# Reading an antibody interface on a CBS-domain protein

The target was a putative signal transduction protein with CBS domains from Catenulispora, possibly just one domain of it. The site comprised its N-terminus and two helical stretches with their adjoining loops.

Target sequence: MVTVRDVMTEAPKSVLESDNLVHVARVMRDEDVGCVPVVDDTGRLVGMLTDRDLVVEAMAASDDPTLRQAGELMRGDIHSVDADAPVTHVVETMGRQRVRRLPVVAAGKLVGVVGVADLAKNLPTAAVGELMALISKSGHKDKLP

Starting antibody Fv: VH: QVQLQESGPGLVKPSETLSLTCTVSGFSVSAYYLHWVRQAPGKGLEWLGVIDNNGKSNYNTPFTSRLTISVDTSKNQFSLKLSSVTAADTAVYYCARETIGYLDHWGQGTLVTVSS VL: EIVLTQSPDFQSVTPKEKVTITCRASQSVDNRLHWYQQKPDQSPKLLIKHASTLLSGIPSRFSGSGSGTDFTLTINSLEAEDAATYYCQQYENLLFTFGQGTKLEIK

Predicted starting complex, target first:
Amino acid sequence: MVTVRDVMTEAPKSVLESDNLVHVARVMRDEDVGCVPVVDDTGRLVGMLTDRDLVVEAMAASDDPTLRQAGELMRGDIHSVDADAPVTHVVETMGRQRVRRLPVVAAGKLVGVVGVADLAKNLPTAAVGELMALISKSGHKDKLP
Amino acid sequence: QVQLQESGPGLVKPSETLSLTCTVSGFSVSAYYLHWVRQAPGKGLEWLGVIDNNGKSNYNTPFTSRLTISVDTSKNQFSLKLSSVTAADTAVYYCARETIGYLDHWGQGTLVTVSS
Amino acid sequence: EIVLTQSPDFQSVTPKEKVTITCRASQSVDNRLHWYQQKPDQSPKLLIKHASTLLSGIPSRFSGSGSGTDFTLTINSLEAEDAATYYCQQYENLLFTFGQGTKLEIK
């Protein structure tokens, strides 16, 4: 049976709670991503940051990005999947949250990331079809159907 | 129309192998995860196992040494073999398909009796 | 293994009454708890997925609620055709498990 661990991308790039927002932006640029996981000093997933968070919550507030830290800005209401869960849990969570990528955790620690492309390679077509139908309804990042 | 239909011998002798086939129509066996579930007379539902679209199986713990689930994509069928059966294996056997963690379509079931 | 414990095991009910069936999981299953109806001599039929989402074609008198470990199936105005055995089911840790079932009979 296929687990999330079997399909995920290992060793995802993340930022620490103590990293300033300049570092966060550099990770986003260098990895070509709009979203990064935030971890504590033991590697536990504690939050997420998006490029929209940097613009709307920090730049619009005239924050100094060299002083403001990821842990101060991050969203703590994060959705993740367990590495040892059935891969079909990813489909349910992505559809419900209307997201194309999810952080993967094991015992609370960030161990990977799983995206739609990982699922398309490894899941039955019916499950991928259900996911694509759910995601395609959200044209502008709606959180719930 | 989505349909699943179990077939196989209704009587199996103790110590022999129970063998069933599920024939499906209205969908491809390669497009879904496929399950076997059984129900002893007057008892509840017992999950036996699942096979994925790559032919990899996962079995309920009591059955890991006796159960084999396989798929034949060319015939649009999947099958169950349960070795070394006893009277405790007498049950109605269902095949079912999974979407995402739930079983949305079930066969009608077939009774298999294990008796001398 | 996650054990699902249903309550009650059996209930004799009068038409048009409200019926509540519970399912308690030994560990959290988040919202990934599903309900099935099995009428006499028939195969199980999926009623509710993900705790509260009714399948197409299921009468609106059925509803589900709960998350984590405690879940409820409710039939708001019971009809005679609802006499059946009801099962909850989960799929955490790569193991499907069913509750022991709740049998409803009409008085």

All structures were computed, and all effects on binding were estimated from those models rather than measured. Numbering runs sequentially along each chain and follows no antibody scheme. Each mutant was built on and compared with the baseline, the best design up to that point.

## The loops around target A126, P86 and N122

Heavy-chain A31W sent predicted binding far below the baseline. Alanine, in CDR-H1, had made a backbone-to-backbone hydrogen bond with target A126, whereas the mutant could not be placed reliably on the target. Backbones that close may leave little room for tryptophan.

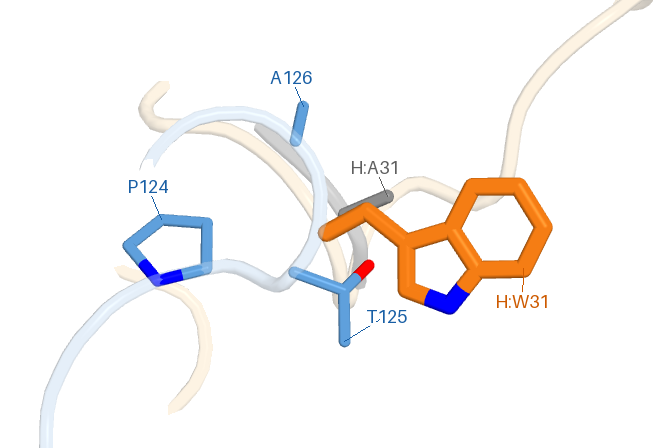
Heavy-chain A31W is overlaid on the baseline pose near target P124, T125 and A126, with the old side chain gray, the new one orange and target residues blue. In every panel, a dashed line is a polar contact in that particular model; the text follows the consensus of the predictions, so the two can differ.

With light-chain L94G, the antibody was expected to bind much less tightly. Leucine, in CDR-L3, had rested against target T3 and P86; with glycine, no dependable complex emerged. Losing the side chain and loosening the loop could both have contributed.

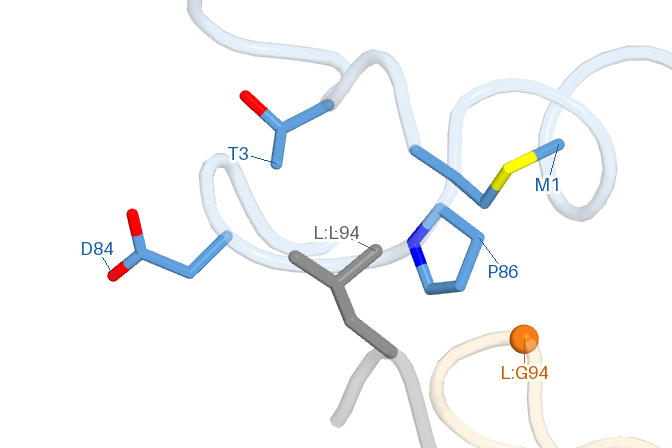
Light-chain L94G is shown with target M1, T3, D84 and P86.

Heavy-chain N53Q, modelled against the target, gave a gain in affinity. This CDR-H2 residue kept its contact with target P124 and added a hydrogen bond to the backbone of target N122. Glutamine carries the same amide one carbon farther out, which probably brought that partner within reach. The mutant became the baseline.

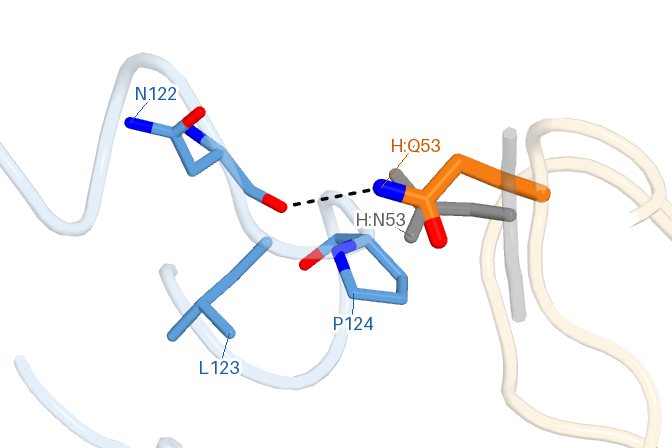
Heavy-chain N53Q is shown with target N122, L123 and P124.

## The helical faces at target H89 and E130

The pair heavy-chain T99I/light-chain R32H outperformed the baseline in the predictions. Heavy-chain position 99, in CDR-H3, lay against target E130 before and after. Light-chain R32, in CDR-L1, had hydrogen-bonded to target H89 and formed a salt bridge with target E92, but sat near the like charge of target R96. Histidine hydrogen-bonded to both target H89 and E92, while light-chain E92 gained a bond to target H89. A mostly neutral ring may have eased repulsion, although neither replacement was tested alone. Both were carried forward.

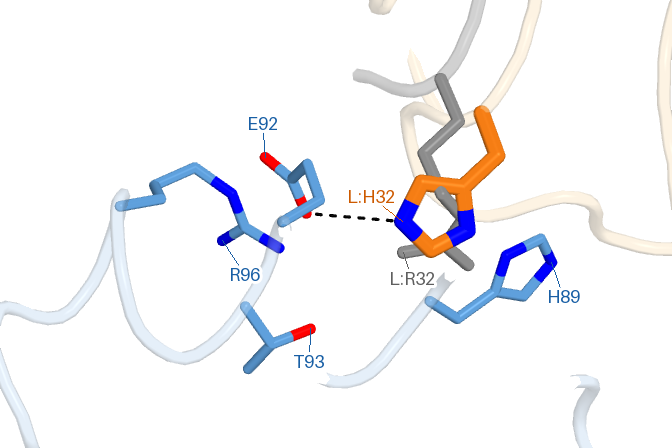
Light-chain R32H is shown with target H89, E92, T93 and R96.

The computed affinity of light-chain H32Y trailed that of the baseline. Tyrosine still lay against target H89 and E92, but traded histidine's hydrogen bonds for ones to target T93 and the backbone of target H89. The longer ring may have fitted less well, so a new bonding partner need not mean an improvement.

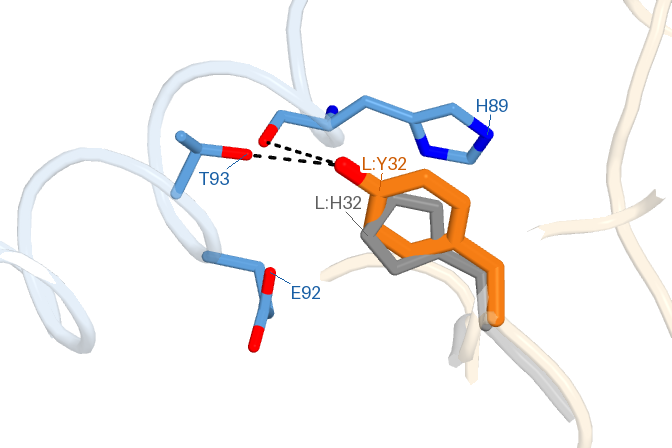
Light-chain H32Y is shown with target H89, E92 and T93.

Heavy-chain I100V/light-chain N93F left predicted binding about level with the baseline. Valine, in CDR-H3, retained target T88, V91 and A127 but no longer reached target E92 or E130. Light-chain position 93 only grazed target P86 in either form, and light-chain H32 lost its hydrogen bonds. These losses did not explain the unchanged outcome, and the pair was not kept.

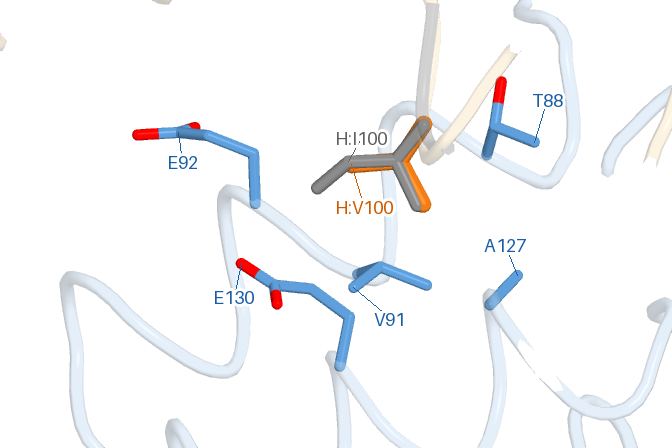
Heavy-chain I100V is shown with target T88, V91, E92, A127 and E130.

With heavy-chain I99L, the antibody was expected to bind more tightly. Leucine preserved the contact with target E130 and also reached target A126. Because the two side chains are isomers, the benefit probably came from shape, with leucine branching farther from the backbone. This mutant became the baseline.

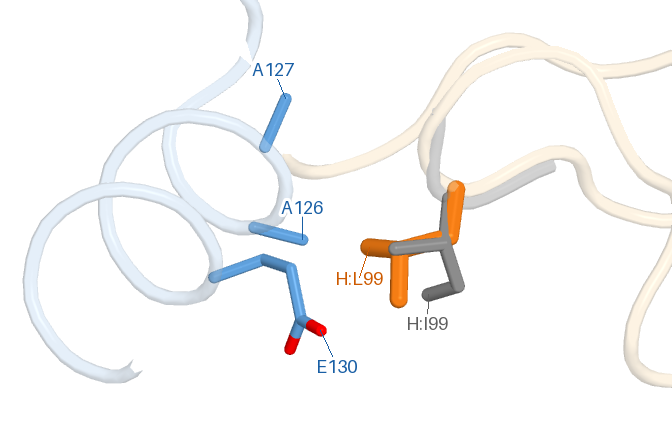
Heavy-chain I99L is shown with target A126, A127 and E130.

## CDR-H1, CDR-H3 and their neighbors

Heavy-chain Y32M, assessed against the target, showed a large loss in predicted affinity. Methionine touched target A126 as tyrosine had, while heavy-chain N58 lost contact with target M1. Those modest changes hardly accounted for the drop; perhaps the ring helped support CDR-H1.

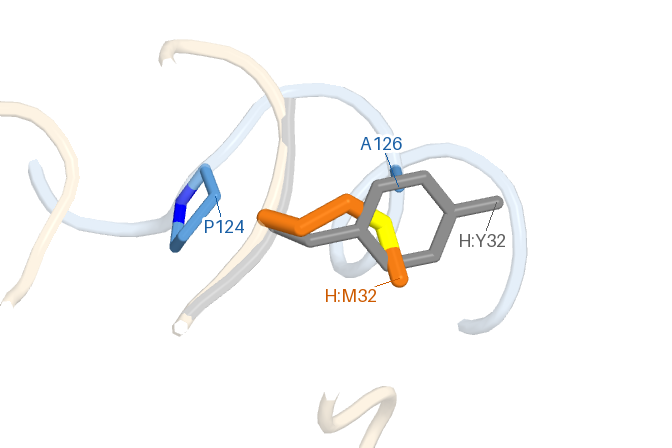
Heavy-chain Y32M is shown with target P124 and A126.

The combination heavy-chain L99F/light-chain H32Y was predicted to underperform the baseline by a wide margin. Both positions kept their packing partners, and tyrosine added a hydrogen bond to target T93. Elsewhere, heavy-chain Q53 lost its bond to target N122, heavy-chain I100 parted from target E92, and light-chain K49 lost a salt bridge with target E130. The added bulk may have shifted the interface, but phenylalanine's share was not isolated.

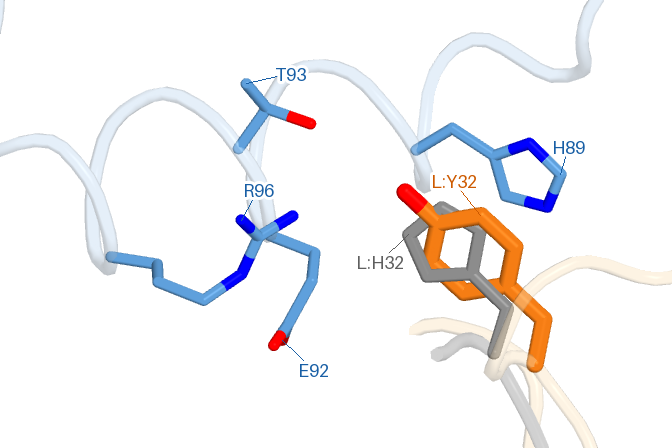
Light-chain H32Y is shown with target H89, E92, T93 and R96.

The modelled affinity of heavy-chain E98H fell far short of the baseline. Glutamate had only brushed target M1 and T88, yet the mutant had no trustworthy binding arrangement. Direct contacts did not explain this; glutamate might have helped organize CDR-H3.

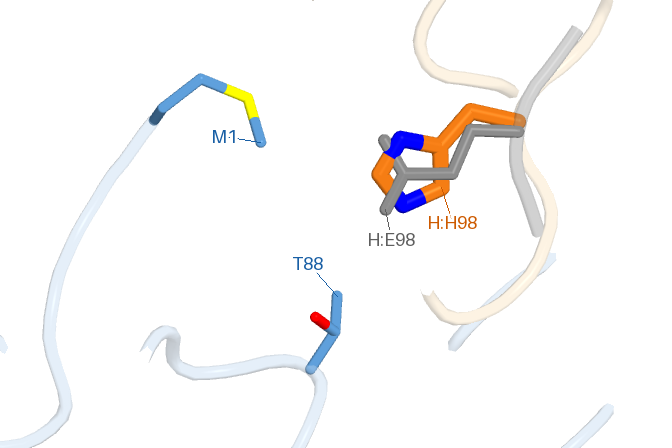
Heavy-chain E98H is overlaid on the baseline pose near target M1 and T88.

Heavy-chain A31S left predicted binding essentially flat. Serine preserved the backbone bond with target A126 and added a hydrogen bond to target T125. Such a bond may merely repay the cost of taking polar groups out of water. Alanine stayed in the baseline.

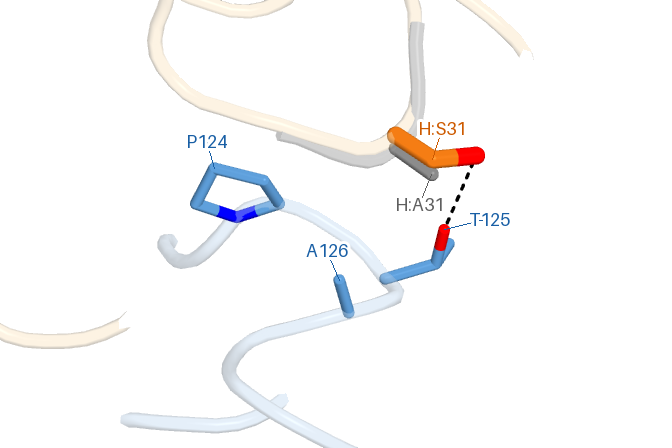
Heavy-chain A31S is shown with target P124, T125 and A126.

With heavy-chain Q53L/L99F, the antibody was expected to bind far less tightly. Glutamine had engaged target N122 and P124, and leucine target A126 and E130, but the mutant's placement was uncertain. Removing the amide and enlarging a fitted side chain were both plausible causes that this pair could not separate.

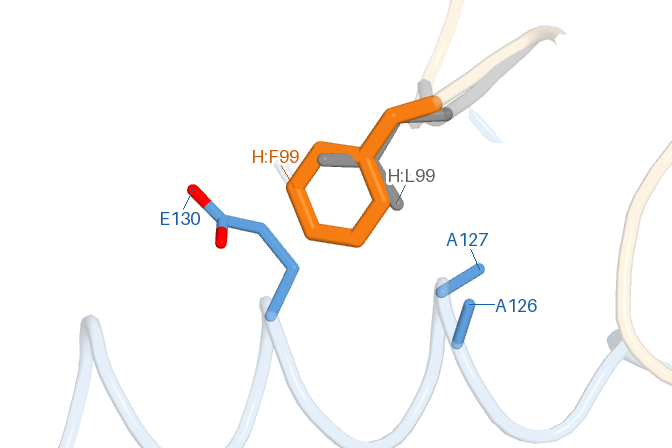
Heavy-chain L99F is overlaid on the baseline pose near target A126, A127 and E130.

Heavy-chain Y32H, modelled against the target, gave no appreciable change in affinity. Histidine stayed against target A126. Heavy-chain D52 exchanged its hydrogen bond to target M1 for simple packing, light-chain Y91 lost target M1, and heavy-chain I100 lost target E92. Set beside the methionine result, this suggested that a flat ring mattered here. Tyrosine was retained.

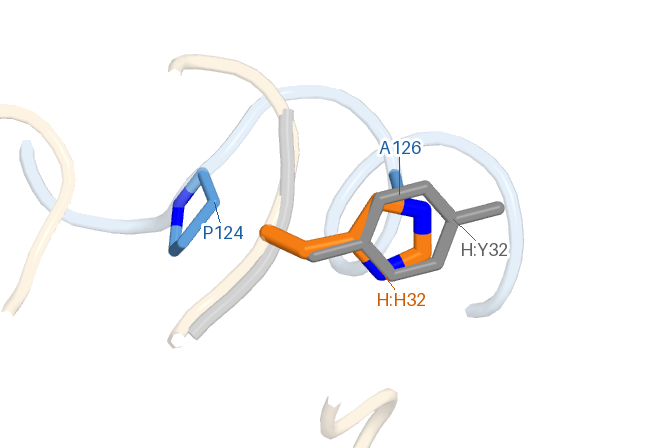
Heavy-chain Y32H is shown with target P124 and A126.

## CDR-L3 and the target's N-terminus

Light-chain L94T underperformed the baseline in the predictions. Leucine's packing against target T3 and P86 gave way to glancing contacts with those residues and target M1. Heavy-chain D52 again traded its hydrogen bond for packing, and light-chain Y91 lost target M1. Threonine was probably too short or too polar for this patch.

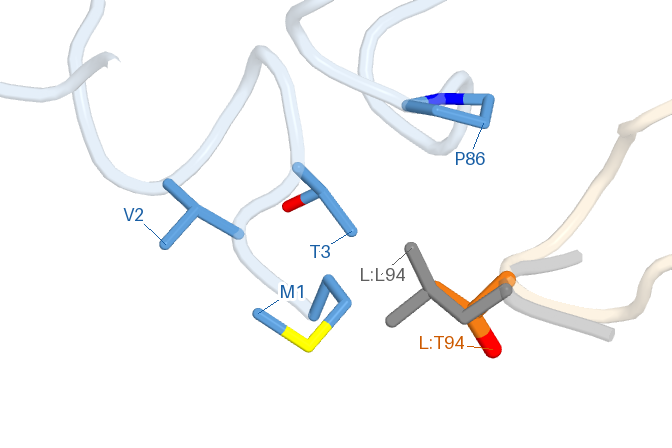
Light-chain L94T is shown with target M1, V2, T3 and P86.

The predicted affinity of light-chain L94V lay below that of the baseline. Valine touched target M1 and P86 but gave up target T3, and heavy-chain D52 lost its bond to the target M1 backbone. Together with glycine and threonine, this implied that the position needed leucine's reach, since being nonpolar was not enough.

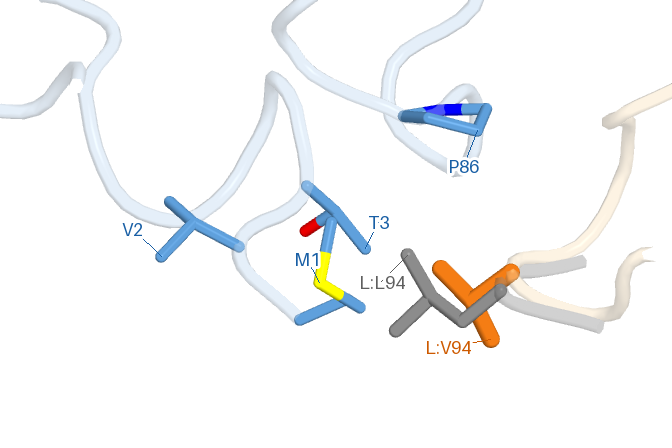
Light-chain L94V is shown with target M1, V2, T3 and P86.

## CDR-H3 beside target E130

Heavy-chain Y102I brought predicted binding down from the baseline. Tyrosine had skimmed target E130, while isoleucine made no consistent target contact. Heavy-chain D52 and Q53 lost their bonds to the target backbone, the former packing against target M1 instead, and heavy-chain L99 lost target E130. Tyrosine may therefore have served mainly to position other residues.

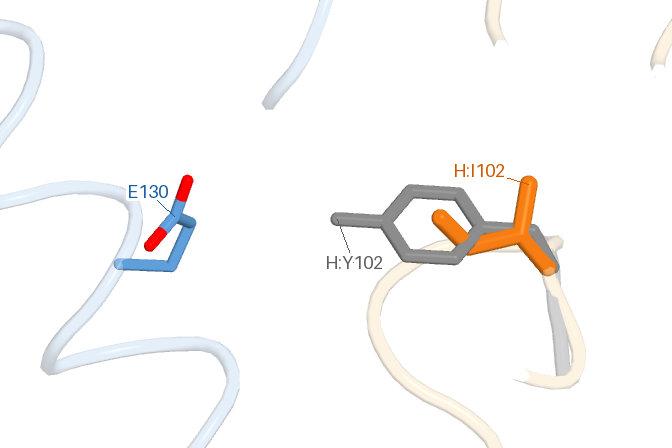
Heavy-chain Y102I is shown with target E130.

With heavy-chain I100H, the antibody was expected to bind much more weakly. Histidine kept target V91 and A127 and hydrogen-bonded to target E130, but lost target T88 and E92. Heavy-chain L99 also exchanged target E130 for A127. Since valine had been tolerated within a pair, a polar ring probably suited this patch less well than a branched hydrocarbon.

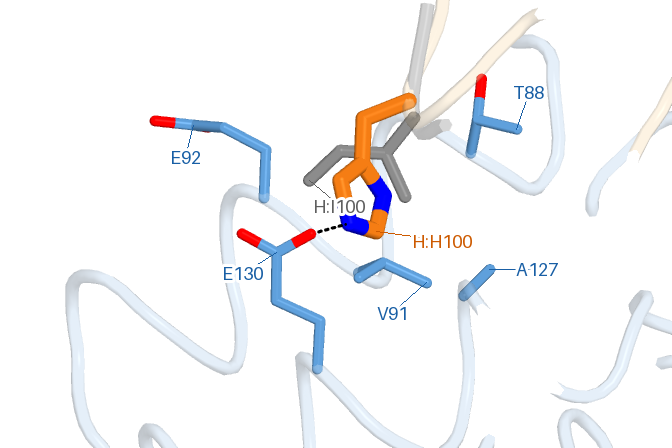
Heavy-chain I100H is shown with target T88, V91, E92, A127 and E130.

## The whole interface

The best design carried heavy-chain N53Q/T99L and light-chain R32H. It was predicted to bind far better than the start, with moderate confidence in the modelled interface.

Final antibody Fv: VH: QVQLQESGPGLVKPSETLSLTCTVSGFSVSAYYLHWVRQAPGKGLEWLGVIDQNGKSNYNTPFTSRLTISVDTSKNQFSLKLSSVTAADTAVYYCARELIGYLDHWGQGTLVTVSS VL: EIVLTQSPDFQSVTPKEKVTITCRASQSVDNHLHWYQQKPDQSPKLLIKHASTLLSGIPSRFSGSGSGTDFTLTINSLEAEDAATYYCQQYENLLFTFGQGTKLEIK

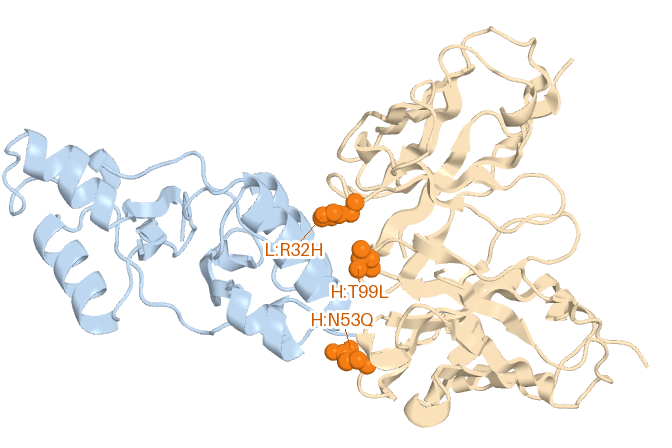
The final complex shows the target in pale blue, the antibody in pale orange and side chains that differ from the start as orange spheres.

The predictions favored branched, nonpolar side chains at three positions: heavy-chain L99 against target A126 and E130, heavy-chain I100 across target T88, V91, E92 and A127, and light-chain L94 over target T3 and P86. On the heavy chain, they also favored a small residue at 31, a ring at 32 and an amide at 53 long enough to reach the target N122 backbone. At light-chain 32 they preferred histidine to tyrosine against target H89 and E92, although its hydrogen bonds did not persist in the final model.

They argued against bulk at heavy-chain 31, a polar ring at heavy-chain 100 and shorter residues at light-chain 94. Phenylalanine at heavy-chain 99 was suspect, though seen only in pairs. They also favored keeping heavy-chain E98 and Y102, whose replacement was costly despite their scant contact with the target.